Editing an antibody Fv against a pentapeptide repeat protein

The surface covered by the binder lay mainly on loops near the C-terminal end of the target, a pentapeptide repeat-containing protein from Sphingomonas sp. ID1715. The structures and binding effects described here were all computed, and none of the designs was made or assayed.

Target sequence: MALALGGKAARDEWSASRQGWITNGEPRVELESLAFSGEDLRGFDFSRCRFNHCEFKSCDLRDVDFSQSIFRDCDLSGSNIKGASFYLADLAHDKNVLVGLRFDQTTNMELN

Starting Fv: VH: EVQLVESGGGLIQPGGSLRLSCAASGLTLSDYDMSWVRQAPGKGLEWVSVIYTDGDTDYADSVKGRFTISRDNSKNTLYLQMNSLRAEDTAVYYCARLHDEKYSWGQGTLVTVSS VL: DIQMTQSPSSLSASVGDRVTITCQASQDIFNYLNWYQQKPGKAPKLLIYDASKLQTGVPSRFSGSGSGTDFTFTISSLQPEDIATYYCQQVFISPMTFGQGTRLEIK

Predicted structure:
Amino acid sequence: MALALGGKAARDEWSASRQGWITNGEPRVELESLAFSGEDLRGFDFSRCRFNHCEFKSCDLRDVDFSQSIFRDCDLSGSNIKGASFYLADLAHDKNVLVGLRFDQTTNMELN
Amino acid sequence: EVQLVESGGGLIQPGGSLRLSCAASGLTLSDYDMSWVRQAPGKGLEWVSVIYTDGDTDYADSVKGRFTISRDNSKNTLYLQMNSLRAEDTAVYYCARLHDEKYSWGQGTLVTVSS
Amino acid sequence: DIQMTQSPSSLSASVGDRVTITCQASQDIFNYLNWYQQKPGKAPKLLIYDASKLQTGVPSRFSGSGSGTDFTFTISSLQPEDIATYYCQQVFISPMTFGQGTRLEIK
Repeated sequence: MALALGGKAARDEWSASRQGWITNGEPRVELESLAFSGEDLRGFDFSRCRFNHCEFKSCDLRDVDFSQSIFRDCDLSGSNIKGASFYLADLAHDKNVLVGLRFDQTTNMELN
Repeated sequence: EVQLVESGGGLIQPGGSLRLSCAASGLTLSDYDMSWVRQAPGKGLEWVSVIYTDGDTDYADSVKGRFTISRDNSKNTLYLQMNSLRAEDTAVYYCARLHDEKYSWGQGTLVTVSS
Repeated sequence: DIQMTQSPSSLSASVGDRVTITCQASQDIFNYLNWYQQKPGKAPKLLIYDASKLQTGVPSRFSGSGSGTDFTFTISSLQPEDIATYYCQQVFISPMTFGQGTRLEIK
């Protein structure tokens, strides 16, 4: 799986991989202890993922699709989430850290 | 031990310019969003400006077009260039950092804008 | 920007009293709220972070509670050295804005 971090090419490769998974009825993708901090992840399709102990510190998360994803003990501090979707995402885990976010009306925070 | 030390304050006439510095030790400034916060005499705390880790900036409306935040990573120093100063800019200026859900700041430097 | 509204703007209390200060955010900030003490001529000092977690070295008479939009700061038994202005600050969304402050005096 192309989890190469950062940039448009990495995003396109990951997103194409995701479409194949969705079409084949793959289970929710589990992502464990990954450190994305400081990465450009704009436009990534991270929908229907489970993030366990993952770091998204100071990331460019603009236009990322986190819809229906579950976050357990994840740190998103300092990230730019303008245009990102957390539609029906689960951010309720008490060890998640969501400080200093760049956020506006384009961010969908209609959580589960 | 993290320290943020502001300097460059002083007395200046309206319309003048001043550059504030914030020297950091115990941390690498470019790893954090860095802010300036000010407090006019007898008044509350007011956010002034931020520089993000990616180098983008933002300003309070009251200072837009007159103040410029910047940093010099080789000197681990944050700056606030203040132009076209007005009496209402009189305040103690603090540099500040968010880390691990905590907001920390230095002891401040006083800027007085008066004829 | 998130507006932070503190109440009351000032209050007087006697040594030994329980003191309560409230802070209301204009939108949900979860538990990402800090409380500061500022004495005259000094920089603000962090007392409480994450709405309820006590900063190292801060006396246990200070506490915080709340989540979402409504937060409370409490001094369980007021001491003479607690004369100060107290500020809340949200740290959820940049810019990290402050309440207008509460001046606390001893009767």

Numbering is sequential along each chain and follows no antibody scheme. Binder residues are marked VH or VL, and unmarked residues belong to the target. Each step was made on, and compared with, the best design so far, called the baseline.

The first step combined VH D56Y with VL F92S. The aspartate, in CDR-H2, had formed a salt bridge with target R102. The phenylalanine, in CDR-L3, had rested against L98 and L101 while its backbone hydrogen-bonded to those of G100 and L101. Predicted binding was greatly reduced, and no reliable pose emerged. A charge pair and a hydrophobic ring had been removed together, so either could have been responsible.

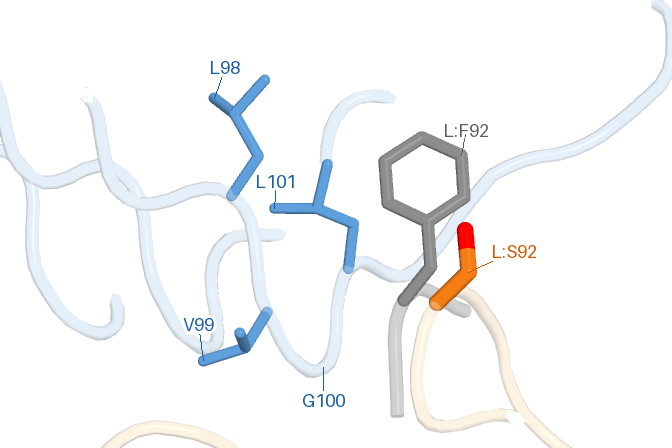
VL F92S overlaid on the earlier pose near L98, V99, G100 and L101, with the old side chain gray, the new one orange and target residues blue. In every panel, a dashed line is a polar contact in that particular model; the description keeps to bonds found in a majority of the models.

Step 2 made VL F92Y alone, adding a hydroxyl to the ring that lay against the two target leucines. The variant scored far below the baseline and could not be placed with confidence. The site may have had neither room nor a polar partner for the hydroxyl.

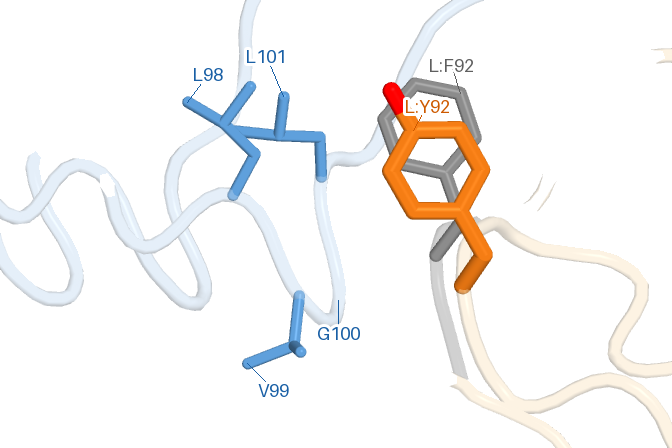
VL F92Y beside target L98, V99, G100 and L101.

Step 3 made VH D31E and VH D33V in CDR-H1, where the first aspartate had grazed S58 and the second G78 and G100. Predicted binding was essentially unchanged, and the baseline stood. The glutamate made no lasting contact, the valine only brushed G78, and VH T53 gained a hydrogen bond to S58. Such marginal contacts perhaps left little to lose.

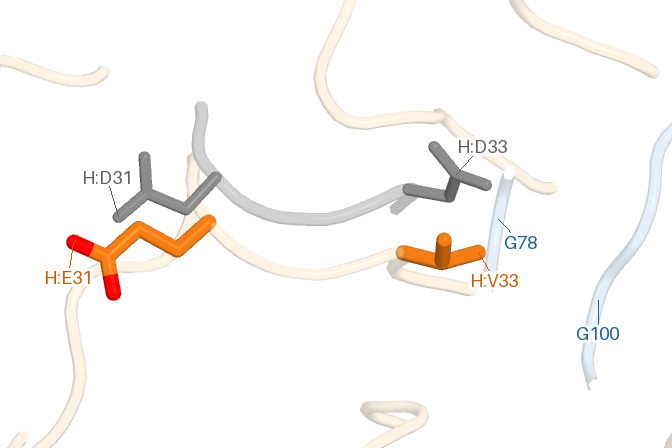
VH D33V and VH D31E with target G78 and G100.

In step 4, VH D54W replaced the other aspartate that formed a salt bridge with R102. The edit was computed to be strongly unfavorable, leaving the pose uncertain. Tryptophan cannot balance an arginine's charge, and its bulk may also have crowded the site.

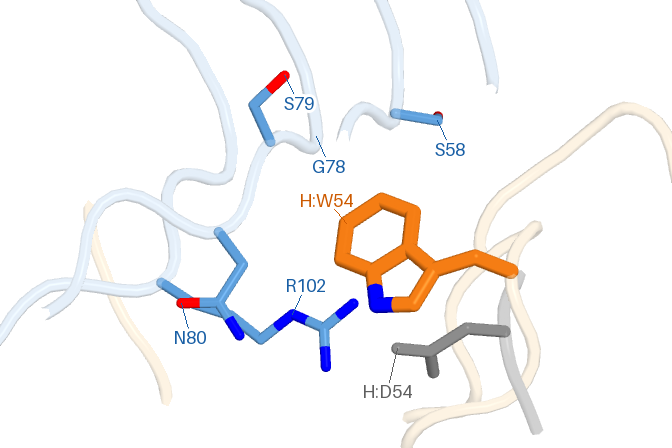
VH D54W overlaid on the earlier pose near target S58, G78, S79, N80 and R102.

Step 5 made VH D56Y by itself, again at a salt bridge to R102. This design was inferior by the score. The tyrosine lay against R102, VH Y52 gained contact with G78 and a hydrogen bond to the G100 backbone, and VH T53 bonded to S58. These additions apparently did not repay the lost charge pair. The larger fall in step 1 suggested that VL F92S had done harm of its own.

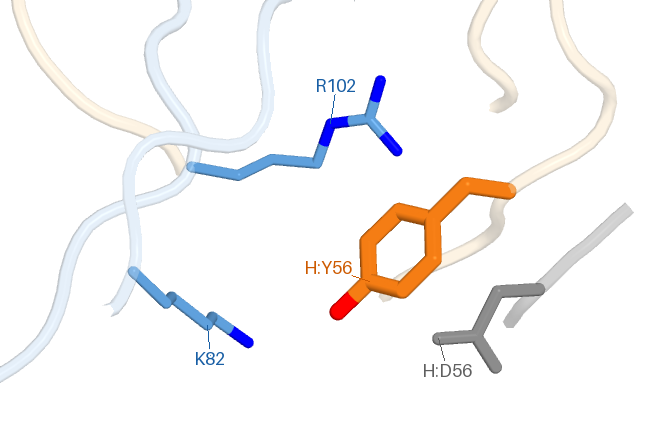
VH D56Y beside target K82 and R102.

Step 6, VH D56G, removed the side chain from the same partner of R102. Predicted binding fell sharply, with no dependable pose. Tyrosine had at least offered the arginine a surface, whereas glycine offered neither surface nor charge and may have loosened the loop.

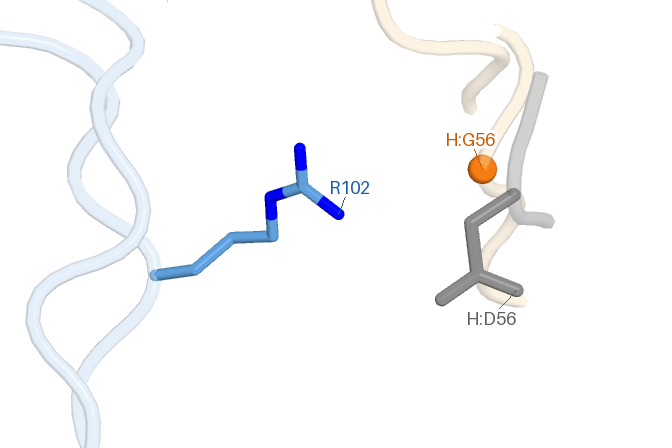
VH D56G overlaid on the earlier pose beside target R102.

Step 7 paired VH Y52R with VH D54N, changing a ring that lay against R102 and an acid that bound it. The pair was predicted to diminish binding greatly, and its placement was unresolved. Adding a positive charge while removing a negative one probably made the loop less welcoming to arginine.

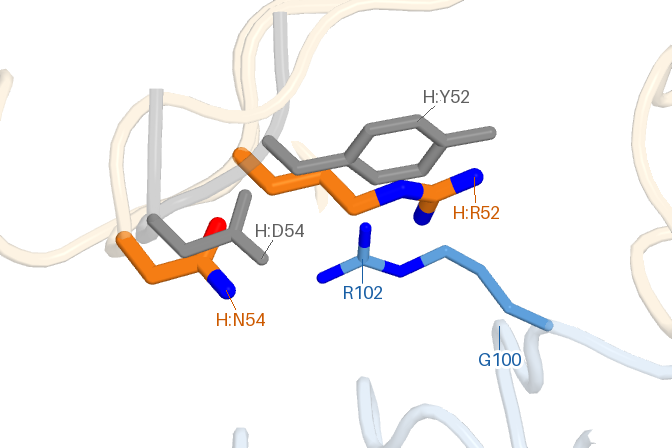
VH Y52R and VH D54N overlaid on the earlier pose near target G100 and R102.

Step 8 made VH Y52W and VL V91G. The tyrosine had contacted R102, and the valine had shared a backbone hydrogen bond with G100. The design was far inferior by the score and lacked a trustworthy pose. A larger ring might have fitted poorly, or glycine might have made CDR-L3 too flexible.

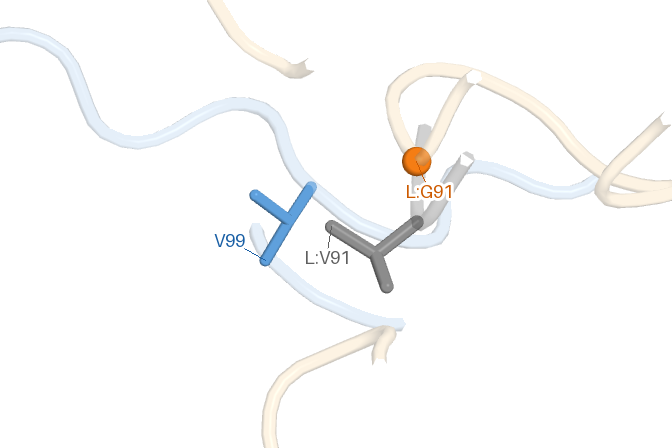
VL V91G beside target V99.

Step 9 joined VH Y52Q, at the same contact with R102, to VL Y32H in CDR-L1. The VL tyrosine had hydrogen-bonded to the backbone of N96 and L98 and lain against V97, L98 and V99. The result scored far below the baseline, without a settled pose. Both replacements offered less hydrophobic surface, but their effects could not be separated.

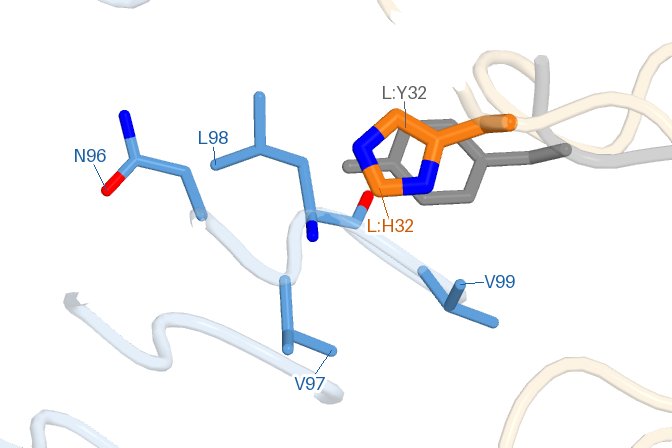
VL Y32H with target N96, V97, L98 and V99.

Step 10 made VL N31K and VL I93T. The asparagine had no steady target contact, and the isoleucine had touched F103. Predicted binding was improved, and this design became the baseline. The threonine kept the F103 contact and added a hydrogen bond to the L101 backbone, while the lysine found no steady partner. The new bond may have helped, although neither edit was made alone.

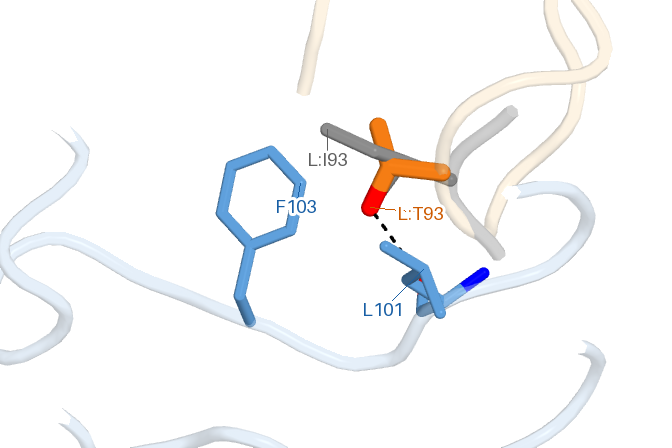
VL I93T beside target L101 and F103.

In step 11, VH D33T replaced the aspartate that skimmed G78 and G100. It was computed to be unfavorable. The threonine held no steady contact, and VL S94 lost its backbone hydrogen bond to L101. Since the similarly shaped valine had been tolerated in step 3, albeit alongside another edit, loss of charge alone seemed an insufficient explanation.

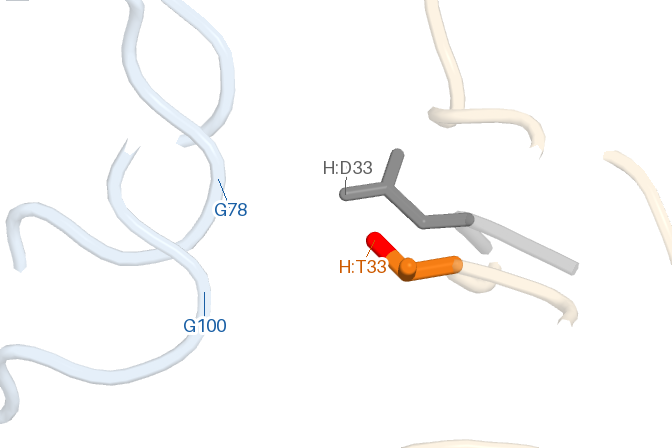
VH D33T near target G78 and G100.

Step 12 combined VL Y32N with the reversion VL T93I. The tyrosine had bonded to the N96 and L98 backbone and covered L98 and V99, while the threonine had bonded to L101 and touched F103. The variant scored below the baseline. The asparagine retained only the L98 bond, and the isoleucine touched L101 and F103 without a hydrogen bond. VL V91 and VL M96 gained contacts with V99 and G100, respectively, but VL F92 lost one with F103. Less hydrophobic cover and fewer hydrogen bonds plausibly outweighed the gains.

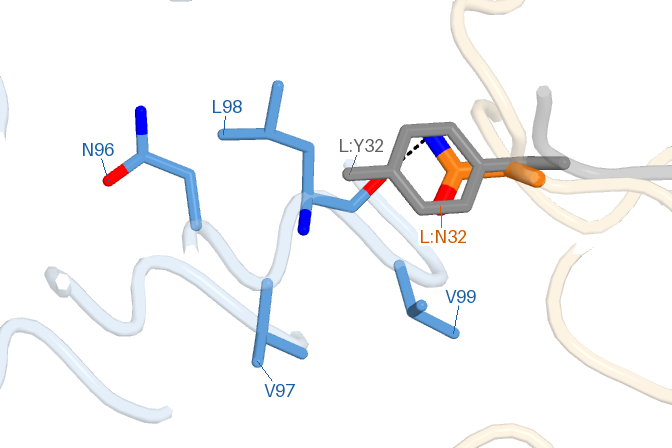
VL Y32N with target N96, V97, L98 and V99.

Step 13 made VH D33S, at the light contact with G78 and G100, and VL S94A, where the backbone had bonded to that of L101. Predicted binding was greatly reduced. The new VH serine had no steady contact, and the alanine only grazed L101. Alanine can form the same backbone bond in principle, so its loss suggested a shifted loop, which either edit might have caused.

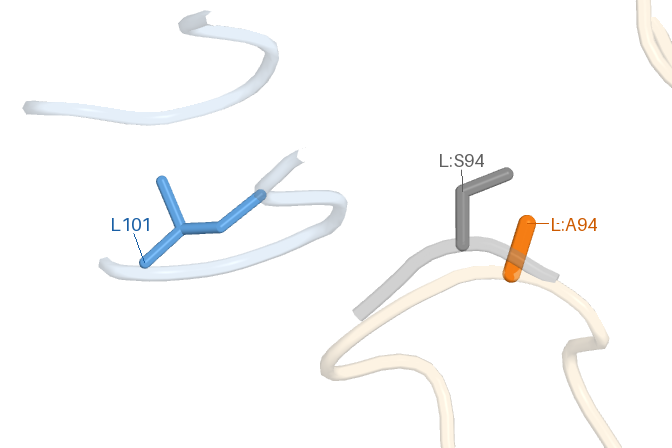
VL S94A beside target L101.

Step 14 introduced VH Y52I at the R102 contact and VL V91Y at the backbone bond to G100. The combination was far inferior by the score, and no convincing pose was found. Isoleucine lacks a flat face for arginine to lie on, and tyrosine may have been too large for the valine's place.

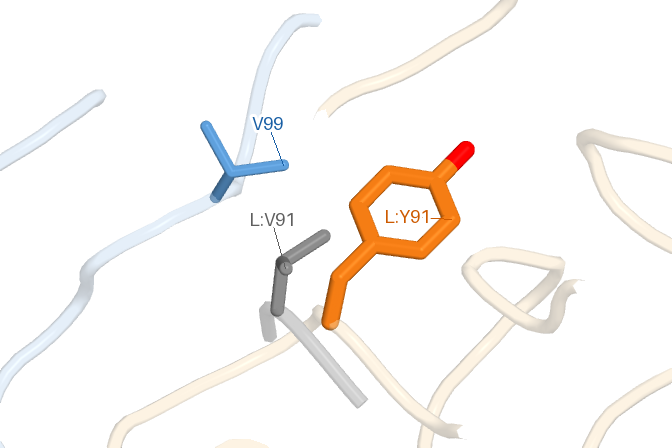
VL V91Y beside target V99.

Step 15 made VL T93M, replacing the threonine that bonded to the L101 backbone and touched F103. The edit was predicted to boost binding and was carried into the baseline. Methionine kept the F103 contact without the hydrogen bond, which was therefore dispensable. Its flexible, unbranched chain may have fitted the aromatic ring better than branched threonine or isoleucine.

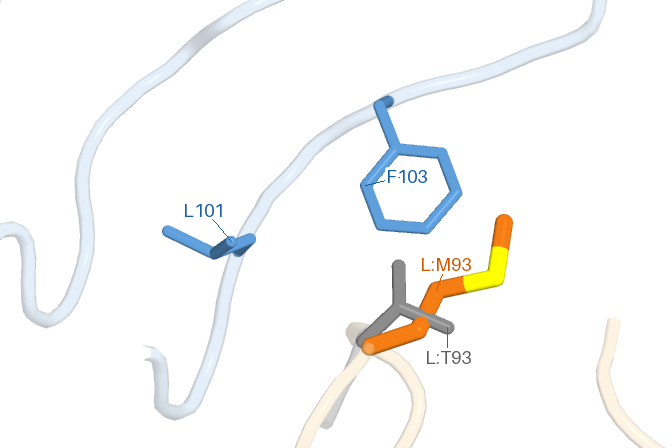
VL T93M beside target L101 and F103.

Step 16 paired VH L98I in CDR-H3 with VL F92R. The leucine had touched V99, and the phenylalanine had contacted L98, L101 and F103 while bonding through its backbone to G100 and L101. This was computed to be strongly unfavorable, with the pose left in doubt. A charge among hydrophobic residues was a likely cause, consistent with the other polar replacements at VL 92, though the isoleucine may have contributed.

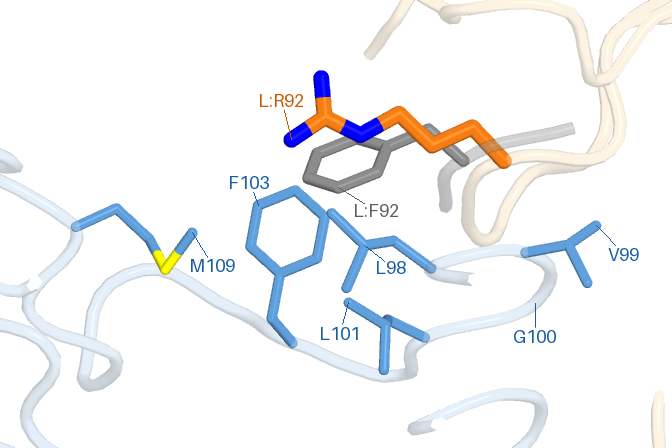
VL F92R with target L98, V99, G100, L101, F103 and M109.

Step 17 made VH E101S and VL P95E. The glutamate, in CDR-H3, had lain against V97 and V99, whereas the proline had no steady contact. The design scored above the baseline and replaced it. The new serine only brushed V99 and the new glutamate made no steady contact, but VL S94 gained contact with G100 and a further hydrogen bond to the L101 backbone. Removing a charge beside two valines may have helped, as may freeing CDR-L3 from the proline.

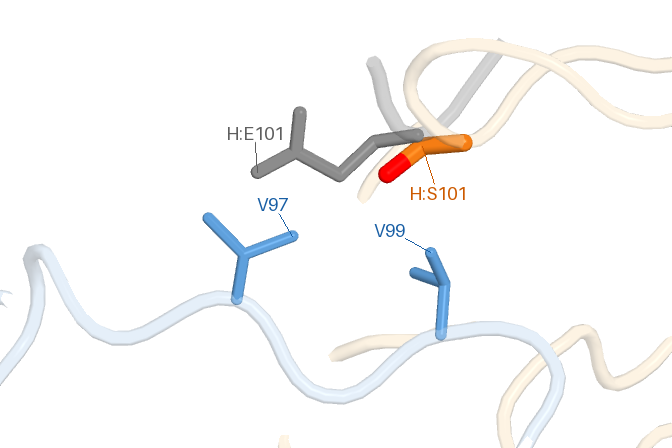
VH E101S beside target V97 and V99.

This design was the best overall and was far superior to the start by the score. It carried VH E101S, VL N31K, VL I93M and VL P95E. In its confidently predicted interface, VL K31 also hydrogen-bonded to the backbone of target D94, and VL F30 touched L91, L98 and L111.

Final Fv: VH: EVQLVESGGGLIQPGGSLRLSCAASGLTLSDYDMSWVRQAPGKGLEWVSVIYTDGDTDYADSVKGRFTISRDNSKNTLYLQMNSLRAEDTAVYYCARLHDSKYSWGQGTLVTVSS VL: DIQMTQSPSSLSASVGDRVTITCQASQDIFKYLNWYQQKPGKAPKLLIYDASKLQTGVPSRFSGSGSGTDFTFTISSLQPEDIATYYCQQVFMSEMTFGQGTRLEIK

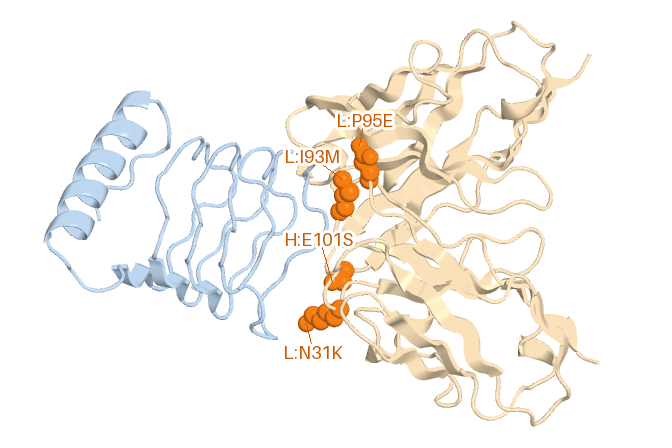
The final complex, with the target pale blue, the binder pale orange and side chains that differ from the start as orange spheres.

The predictions favored two main anchors on this target. Target R102 was best met by aspartates at VH 54 and 56, with tyrosine at VH 52, although that tyrosine was never changed alone. The stretch from N96 to F103 called for hydrogen bonds to its backbone, supplied by VL Y32, V91, F92 and S94, and for hydrophobic cover from phenylalanine at VL 92, tyrosine at VL 32, methionine at VL 93 and leucine at VH 98. The best model also had a small neutral residue at VH 101 and glutamate in place of proline at VL 95, edits supported only as a pair. The predictions argued against removing either acid beside R102, adding even a hydroxyl at VL 92, or disturbing the backbone pairing of CDR-L3 with target G100 and L101.